The binder, an antibody Fv, covered an acidic helix and the neighbouring strands and loops of a HicB family protein from Solidesulfovibrio magneticus. All structures and changes in binding described here were computed, not measured.

Target sequence: MKYKDFIGEFEYDAEAKFFHGRVVNIRDTVTFEGASASELEQALTDSVEDYLEFCRDLGREPDKPFSGKFN

Starting design: VH: EVQLQQSGPELVRPGASMKISCKASGYRFTNFDMNWVKQSHGKNLEWIGLIKDDYGRTSYNQKFKGKATLTVDKSSSTAYMELLSLTSEDSAVYYCARVFLYGPSNLSAIYWGQGTTLTVSS VL: QAVVTQESALTTSPGETVTLTCRSSTGAVADGYVVNWVQEKPDHLFTGLIGGTSNRMPGVPARFSGSLIGDKAALTITGAQTEDEAIYFCALITEDYWVFGGGTKLTVL

Predicted starting complex, target first:
């Protein structure tokens, strides 16, 4: 799943009984979690927006998403 | 900006239960943990635990298991801590705190509520 | 569980440079933890100063800096001011657990 060129990947955590996700095309750690696909999409959006706002508040440039293409 | 507004001070009797609220604004509440901290004797800080979401995902300091129960209401952006079976040792100032954590060493921040004073007296 | 140790108290004078330290019983303070520094002023006013070892929070004066010195974290105040009299806590943070140092009371005379 994807938001503003940030690519989120997720997996099911059977012990915790939810999905745990991570943005995979940046070096900073951005995670998101949810119990359904729609919750995961909203959580990705929220986590990316919070990350961007946090960087802005510190006066730091956010990591730019790497394109997902192979060359 | 991130703001955490806690409920006001409480005076309670031993054996009672009480619940502290922490209303969050200035960020998307569903993406970051709400932590709770006890301050005793004017200096000592103890981490009580955290709640990640309204599915009941929590982590507790072992010392506070059975004493504290953490919940969240996403619709009101409010986290709660309930303290059970109160004694005079529970008299302290309690804080909610939000951590932003985006990298192992370089991107972290802690935002604090204003504190809630709990006095347990007979 | 790590035991986090800070100086109990330090005294400095206006204009002096003072360094507060934070160590972990389990080894290098940043090994497995994200280091944060927090200031407490009267009446229970907590403010985050430093996040992630050296990142100064918005609005924090430039005289505050964070670093690592060997296995320890350090908070350095270059040119201390009377308003810097406070208690300073080191917090070691993971996704699932926080642990605090005992706090350093800084007196500026």
């Amino acid at each position: 799943m994807k938001y503003k060129d940030f690519i989120g990947e997720f997996e099911y955590d059977a012990e915790a009984k939810f999905f745990h996700g991570r943005v995979v095309n940046i070096r900073d750690t951005v995670t998101f979690e949810g119990a359904s696909a729609s919750e995961l999409e909203q959580a990705l959006t929220d986590s990316v927006e919070d990350y961007l706002e946090f960087c802005r508040d510190l006066g730091r440039e956010p990591d730019k998403p790497f394109s997902g293409k192979f060359n | 900006e991130v703001q955490l507004q806690q409920s006001g001070p409480e005076l309670v009797r031993p054996g009672a239960s009480m619940k502290i609220s922490c209303k969050a604004s200035g960020y998307r509440f569903t993406n970051f943990d709400m932590n709770w901290v006890k301050q005793s004797h004017g200096k000592n800080l103890e981490w009580i635990g955290l709640i990640k979401d309204d599915y009941g995902r929590t982590s507790y300091n072992q010392k506070f298991k059975g004493k504290a129960t953490l919940t969240v209401d996403k619709s009101s952006s409010t986290a709660y801590m309930e303290l059970l079976s109160l004694t005079s040792e529970d008299s302290a100032v309690y804080y909610c705190a939000r951590v932003f954590l985006y990298g192992p060493s370089n991107l972290s921040a802690i935002y604090w509520g204003q504190g809630t004073t709990l006095t347990v007296s007979s | 569980q790590a035991v986090v140790t800070q100086e109990s108290a330090l005294t400095t004078s206006p204009g002096e440079t003072v360094t507060l330290t934070c160590r972990s019983s389990t080894g290098a303070v940043a090994d497995g933890y994200v280091v944060n520094w927090v200031q407490e002023k009267p009446d229970h006013l907590f403010t985050g100063l430093i996040g992630g070892t050296s990142n100064r929070m918005p609005g924090v004066p430039a005289r505050f800096s964070g670093s690592l010195i060997g296995d320890k974290a350090a908070l350095t105040i270059t040119g201390a001011q009377t308003e810097d009299e406070a208690i300073y806590f080191c917090a070691l943070i993971t996704e699932d657990y926080w642990v605090f140092g005992g706090g350093t009371k800084l007196t500026v005379l």

Heavy-chain residues are prefixed H: and light-chain residues L:, while target residues have no prefix. Numbering is sequential along each chain.

At the start, CDR-H1 lay along the helix at D46, S47 and D50, and CDR-H2 reached F18, E33, A35 and E39. CDR-H3 met T29, V30, Y51, F54 and R60, while CDR-L2 rested against D57 and L58. Each round was built on, and compared with, the working design, meaning the best one up to that point.

## Round 1: asparagines in the heavy-chain loops

Against the target, H:R28->N/H:Y55->N/H:A109->N made for a worse predicted binder. H:R28 had formed a salt bridge with D46, H:Y55 had lain against A35 and hydrogen-bonded to E39, and H:A109 had touched F54. The variant could not be placed reliably. Lost charge, lost aromatic surface or a polar group beside F54 could each have contributed. The starting design was kept.

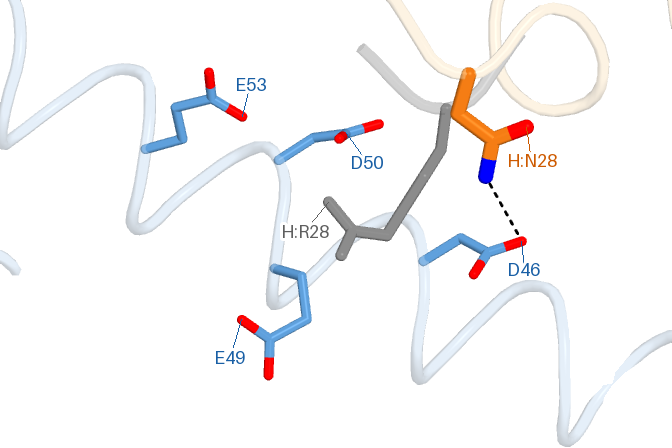
H:R28->N near D46, E49, D50 and E53, with the old side chain gray, the new one orange and the target's residues blue. In every panel, a dashed line is a polar contact in that particular model; the discussion ignores those that don't recur across predictions.

## Round 2: lysine in CDR-H1

Swapping in H:T30->K gave a much stronger predicted binder, which became the working design. The threonine had hydrogen-bonded to D46. The lysine lay against D46 instead, and its backbone hydrogen-bonded to D50. Its neighbours also moved: H:F29 settled onto D50, E53 and F54, and H:R28 left D46 to pair with E53 and D57. A long, positive side chain plausibly suited the acidic helix, although the gain may have come as much from the reseated loop as from the lysine's own contacts.

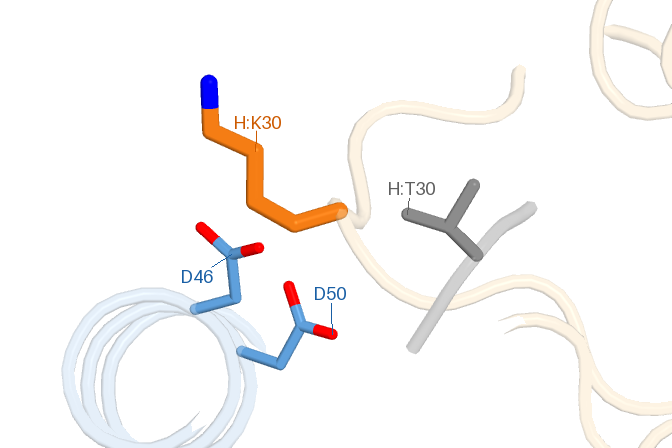
H:T30->K beside D46 and D50, with the old binder laid onto the new pose.

## Round 3: phenylalanine in CDR-H3

With H:Y102->F, the binder's predicted hold on the target loosened, and the mutation was dropped. The ring still sat against V30, Y51 and F54, but the backbone hydrogen bond to the backbone of T29 disappeared. The missing hydroxyl could not have made that bond itself, so it may have helped to position the ring and, through it, the loop.

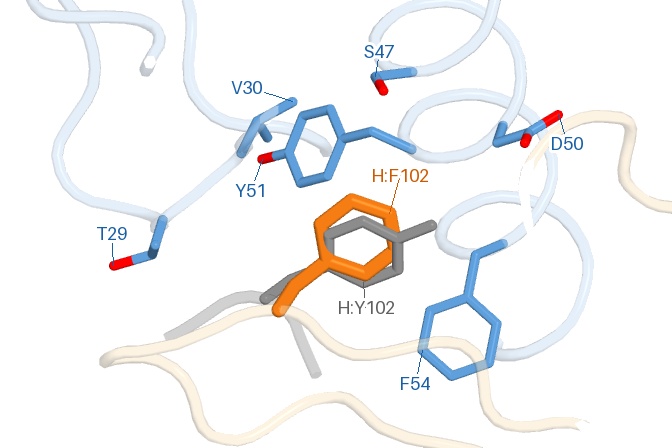
H:Y102->F among T29, V30, Y51 and F54.

## Round 4: CDR-H1 and a stretch of CDR-H3

H:R28->K/H:N106->Y/H:L107->H/H:S108->D made for a far worse predicted binder and was set aside. H:R28 had formed salt bridges with E53 and D57, and H:L107 had leaned on F54 and R60. H:N106 had only grazed R60, and H:S108 only F54. No dependable model of the new complex emerged. Lysine preserved the positive charge, so the more polar surface offered to F54 was a likelier suspect, though no mutation was tested alone.

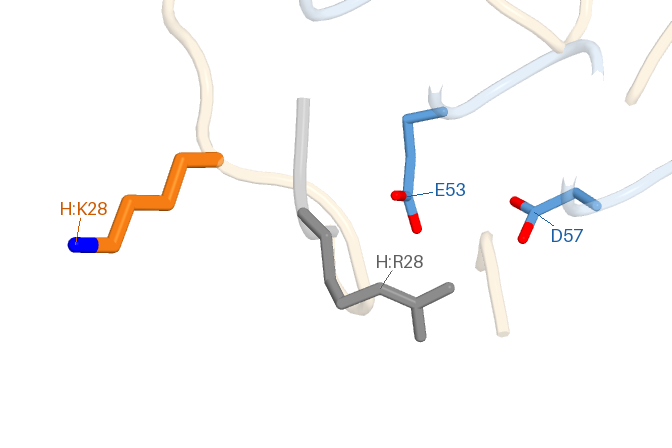
H:R28->K near E53 and D57, with the variant laid onto the earlier design's pose.

## Round 5: CDR-H3 and CDR-L3

Putting in H:L101->Q/H:Y102->Q/L:E95->P left a much weaker predicted binder, and the working design stood. H:Q102 kept the contact with V30 and hydrogen-bonded to the backbone of T31, but gave up Y51, F54 and the backbone bond to T29. H:Q101 lost the leucine's faint touch on T29. L:P95 removed a negative charge near E33, along with a hydrogen bond to T31. New contacts from H:F100 and H:P104 apparently could not make up for these losses.

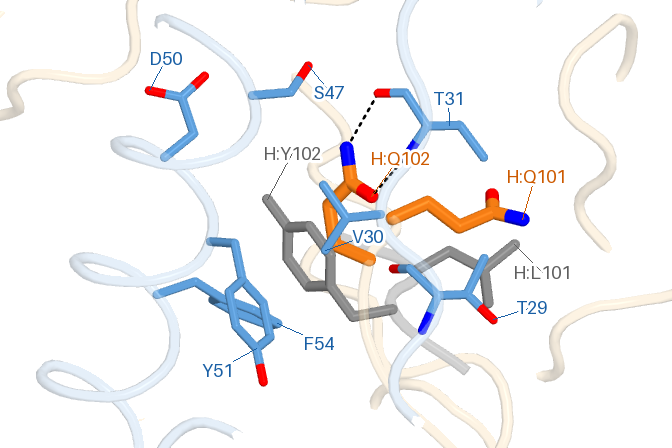
H:Y102->Q and H:L101->Q near T29, V30, T31, Y51 and F54.

## Round 6: three aromatics and a proline

With H:F29->L/H:Y55->V/H:Y102->N/L:P58->R, the predicted hold loosened sharply, so none was retained. The aromatic rings had covered separate spots: H:F29 the helix, H:Y55 the surface at G34 and A35, and H:Y102 the patch of V30, Y51 and F54. L:P58 had rested on L58. The variant's position on the target was uncertain, perhaps because so much nonpolar contact was removed at once.

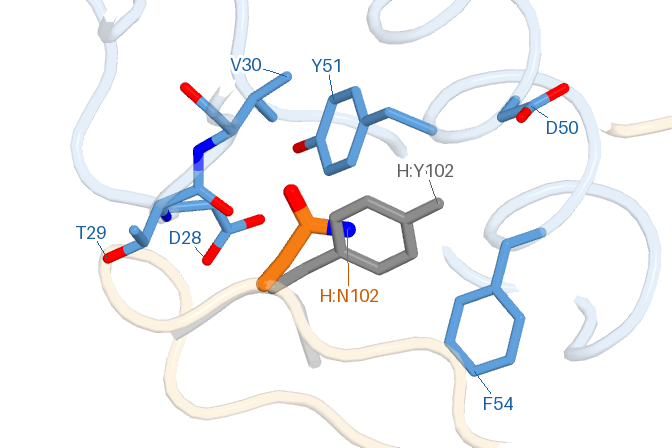
H:Y102->N near T29, V30, Y51 and F54, with the variant laid onto the earlier design's pose.

## Round 7: threonine, asparagine and phenylalanine

Against the target, H:K30->T/H:D54->N/H:Y102->F was predicted to make a far worse binder, and it was discarded. H:T30 only brushed D46, H:R28 returned to D46 from E53, and H:F29 came off D50 and E53, largely undoing the rearrangement of round 2. H:F102 again kept its packing but lost the backbone bond to T29. H:N54 gave up only a marginal contact with E33, so the other two mutations probably mattered more.

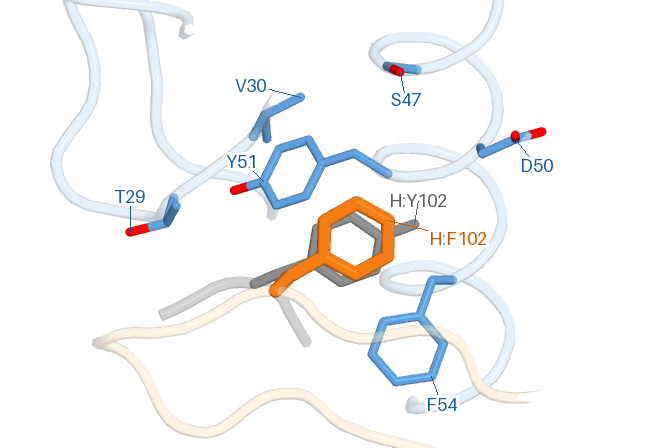
H:Y102->F shown with T29, V30, Y51 and F54.

## Round 8: exchanging rings and branched side chains

Swapping in H:Y55->I/H:Y102->I/H:L107->F produced a much weaker predicted binder, which was not pursued. H:I55 touched F18 and G34 in place of G34 and A35. H:I102 reached D28, Y51 and F54, but lost V30 and the backbone bond to T29. H:F107 stayed against R60 while trading F54 for L58. All three still met the target, which suggested that shape and placement mattered as well as hydrophobicity.

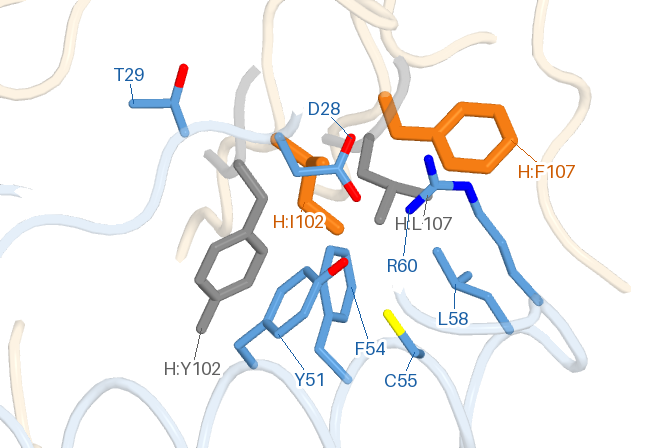
H:Y102->I and H:L107->F near D28, Y51, F54, L58 and R60.

## Round 9: CDR-H1, CDR-H2 and CDR-L2

With H:F29->L/H:K30->F/H:Y55->L/L:N55->G, the modelled hold became far looser, and the working design was unchanged. H:F29 and H:K30 had sat on the acidic helix, H:Y55 on G34 and A35, and L:N55 had hydrogen-bonded to R60. The prediction did not settle on a trustworthy arrangement. An uncharged ring beside D46 and D50 may have been a poor match, and glycine had no side chain to offer R60.

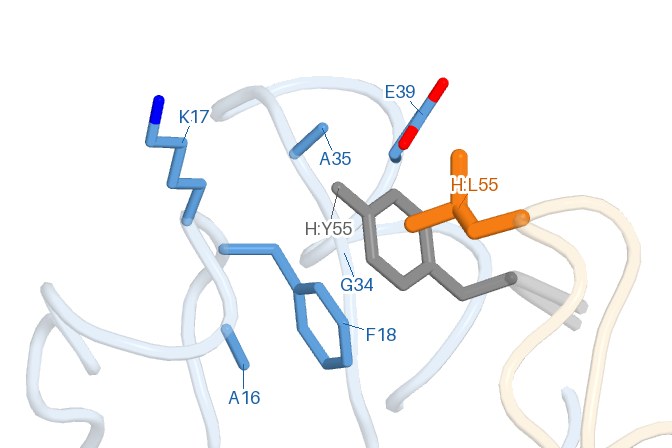
H:Y55->L near F18, G34, A35 and E39.

## Round 10: tyrosine in CDR-H2

H:D54->Y made for an essentially unchanged binder in the prediction and was not adopted. The aspartate had only just reached E33, whereas the tyrosine lay against A43. Elsewhere, L:E95 lost its hydrogen bond to T31. The small gain and loss may have cancelled, or neither may have mattered much in this pose.

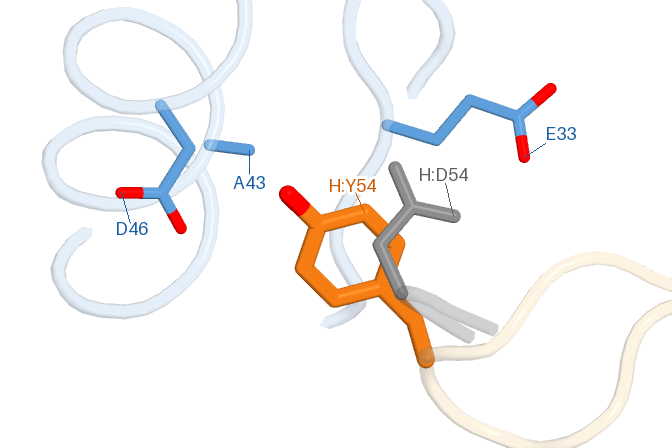
H:D54->Y near E33, A43 and D46.

## Round 11: proline in CDR-H3

Introducing H:A109->P left a weaker predicted binder, so the alanine stayed. Proline touched F54 just as alanine had, but the rest of the loop moved. H:Y102 left V30, Y51 and F54 and lay against T29, while H:P104 came onto F54. H:Y55 also gained a hydrogen bond to E33. Proline restricts the backbone, and here it probably reshaped CDR-H3 enough to unseat the tyrosine.

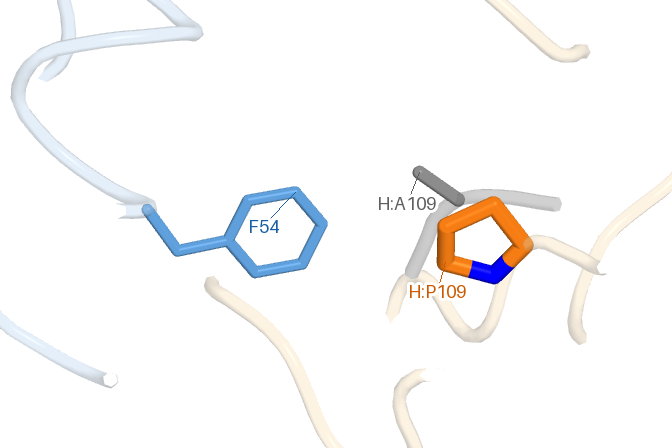
H:A109->P beside F54.

## Round 12: four loops at once

With H:R28->S/H:D54->Y/H:G103->N/L:W98->M, the predicted hold tightened, and all four mutations entered the working design. H:G103 had scarcely met T29, but the asparagine hydrogen-bonded to it through the backbone, including a backbone-to-backbone bond. Alongside it, H:P104 came against R27 and the backbone of H:S105 bonded to D28, while L:M57 reached L58.

H:S28 exchanged the arginine's salt bridges for a hydrogen bond to E53. Neither H:Y54 nor L:M98 made lasting contact with the target, and L:E95 moved away from T31 and the like charge of E33. Closer pairing of CDR-H3 with the R27 to T29 loop was a plausible source of the gain, but H:G103->N was never tested alone.

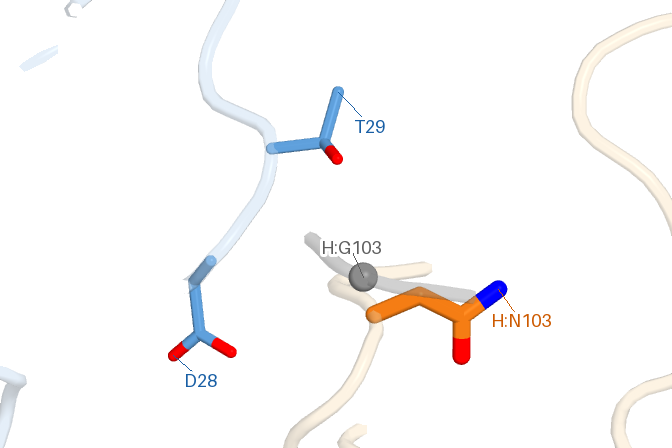
H:G103->N beside D28 and T29.

## Round 13: CDR-H1, CDR-H2 and CDR-L1

Against the target, H:K30->T/H:D53->A/L:G32->R made for a worse predicted binder and was rejected. The threonine lost the lysine's contacts with D46 and D50, while the other two positions had no consistent target contact before or after. The binder shifted, with H:S28 moving from E53 to D46 and D50, and H:F29 leaving D50 and E53. The result fitted the earlier preference for lysine over threonine at H:30.

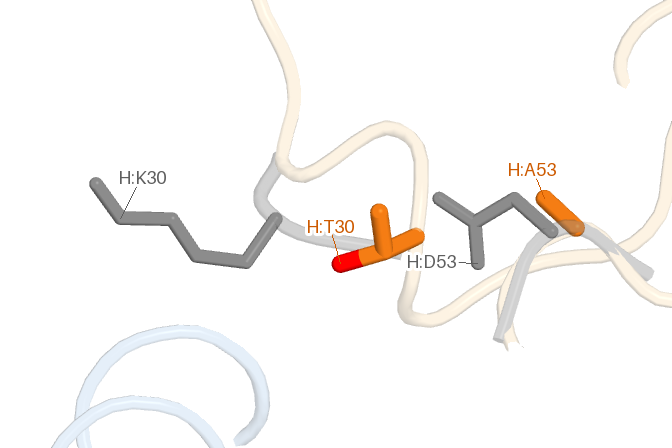
H:K30->T and H:D53->A, with the old binder laid onto the new pose and no target residue close enough to be drawn.

## Round 14: aspartate, leucine and isoleucine

Swapping in H:S28->D/H:S105->L/H:L107->I gave a much weaker predicted binder, which went no further. H:S28 had hydrogen-bonded to E53, H:S105 had bonded to D28 through both side chain and backbone, and H:L107 had rested on R60. The variant had no well-defined placement. Aspartate could have been repelled by the acidic helix, and leucine lacked the serine hydroxyl that had served D28.

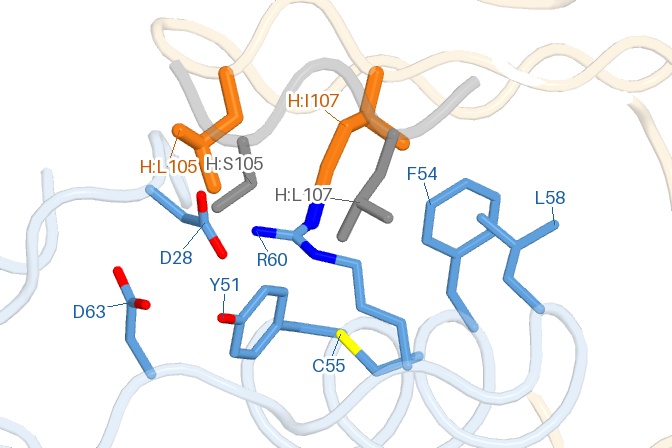
H:L107->I and H:S105->L near D28, F54, L58 and R60.

## Round 15: both flanks of CDR-H3

With H:F100->I/H:L107->R/H:S108->N/H:A109->D, the predicted hold loosened greatly, and the working design was retained. H:F100 and H:A109 had pressed against F54, H:S108 had skimmed F54 and L58, and H:L107 had lain on R60. The new contacts could not be modelled with confidence. Judging from the old ones, the mutations risked setting arginine against arginine and burying a carboxylate against F54.

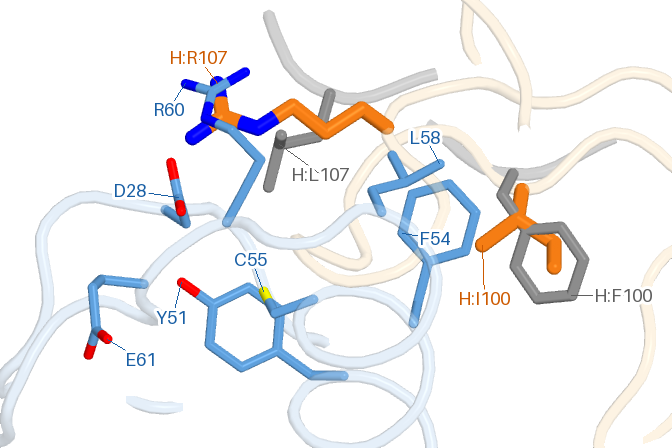
H:L107->R and H:F100->I near Y51, F54, L58 and R60, with the variant laid onto the earlier design's pose.

## Round 16: alanine, valine and arginine

H:D53->A/H:L101->V/L:G32->R made for a better predicted binder and became the working design. None of these positions contacted the target consistently, before or after, but the binder shifted. H:S28 moved its hydrogen bond from E53 to D50, H:F32 came onto D50 as H:F29 left D50 and E53, and H:Y54 reached F18.

The effect therefore seemed indirect, perhaps through loop shape or a more positive charge facing an acidic target. Round 13 had shared two of these mutations, so the opposite outcome pointed to keeping H:K30, adding H:V101, or both.

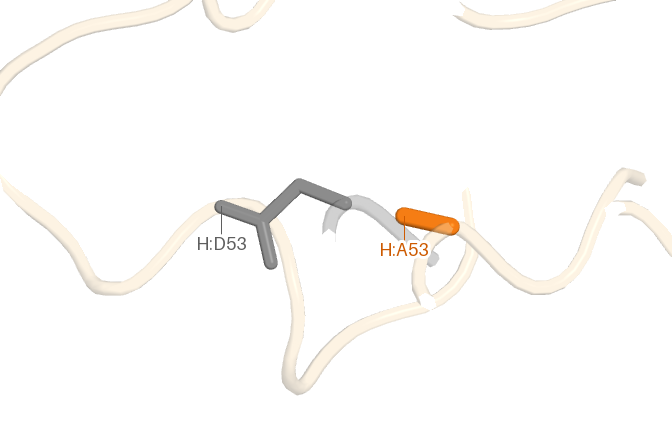
H:D53->A, with no target residue close enough to be drawn.

## Round 17: aspartate in CDR-H3

Swapping in H:Y102->D left a far weaker predicted binder, and the tyrosine was kept. Its ring had lain against V30, Y51 and F54, and without it no convincing complex was obtained. This single mutation isolated the position's importance. A short, charged side chain probably could not cover that nonpolar patch, and it would also have sat near the acidic D28 and D50.

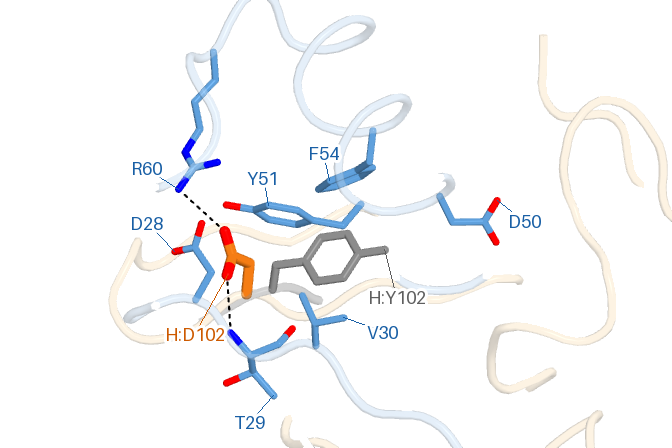
H:Y102->D near D28, V30, D50, Y51 and F54.

## What the predictions favor

The best design overall came from round 16. It carried H:R28->S/H:T30->K/H:D53->A/H:D54->Y/H:L101->V/H:G103->N/L:G32->R/L:W98->M, had a confidently modelled interface, and was predicted to bind far better than the starting design.

Final design: VH: EVQLQQSGPELVRPGASMKISCKASGYSFKNFDMNWVKQSHGKNLEWIGLIKAYYGRTSYNQKFKGKATLTVDKSSSTAYMELLSLTSEDSAVYYCARVFVYNPSNLSAIYWGQGTTLTVSS VL: QAVVTQESALTTSPGETVTLTCRSSTGAVADRYVVNWVQEKPDHLFTGLIGGTSNRMPGVPARFSGSLIGDKAALTITGAQTEDEAIYFCALITEDYMVFGGGTKLTVL

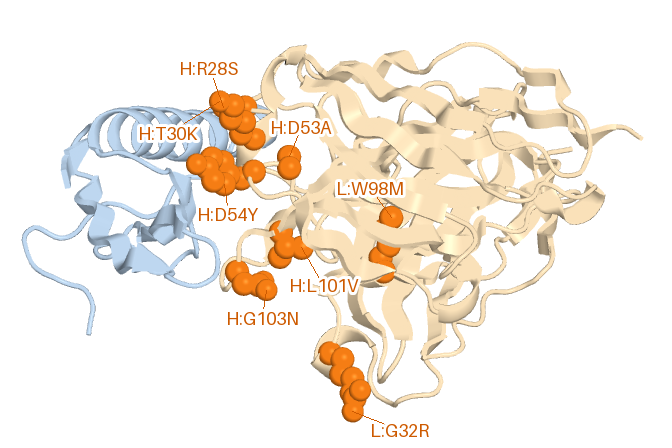
The whole final complex, with the target pale blue, the binder pale orange and the side chains that differ from the start as orange spheres.

The predictions favored nonpolar cover for V30, Y51 and F54, centred on tyrosine at H:102. Every variant that replaced it fared worse, even with phenylalanine alone. H:F100, H:L107, H:A109 and L:M57 completed the surface against F54. Beside this patch, the R27 to T29 loop was matched by backbone hydrogen bonds from H:N103 and H:S105, the serine's hydroxyl, and packing from H:P104.

On the acidic helix, the favored design used small polar side chains, H:S28 at D50 and H:N31 at S47, with H:F32 lying against D50. Lysine at H:30 gave the clearest single gain, although it was not among the final pose's main contacts. At the edges, H:Y54 and H:Y55 covered F18, with H:Y54 also hydrogen-bonding to A35 and E39, a fit that had not appeared when that tyrosine was added alone. L:N55 supplied a polar partner for R60, and L:P58 rested on D57.

The clearest things to avoid were loss of the tyrosine at H:102, proline at H:109 and a return to threonine at H:30. On weaker evidence, drawn from combined mutations, the predictions also disfavored polar or charged side chains against F54, added negative charge facing the helix, and positive charge beside R60.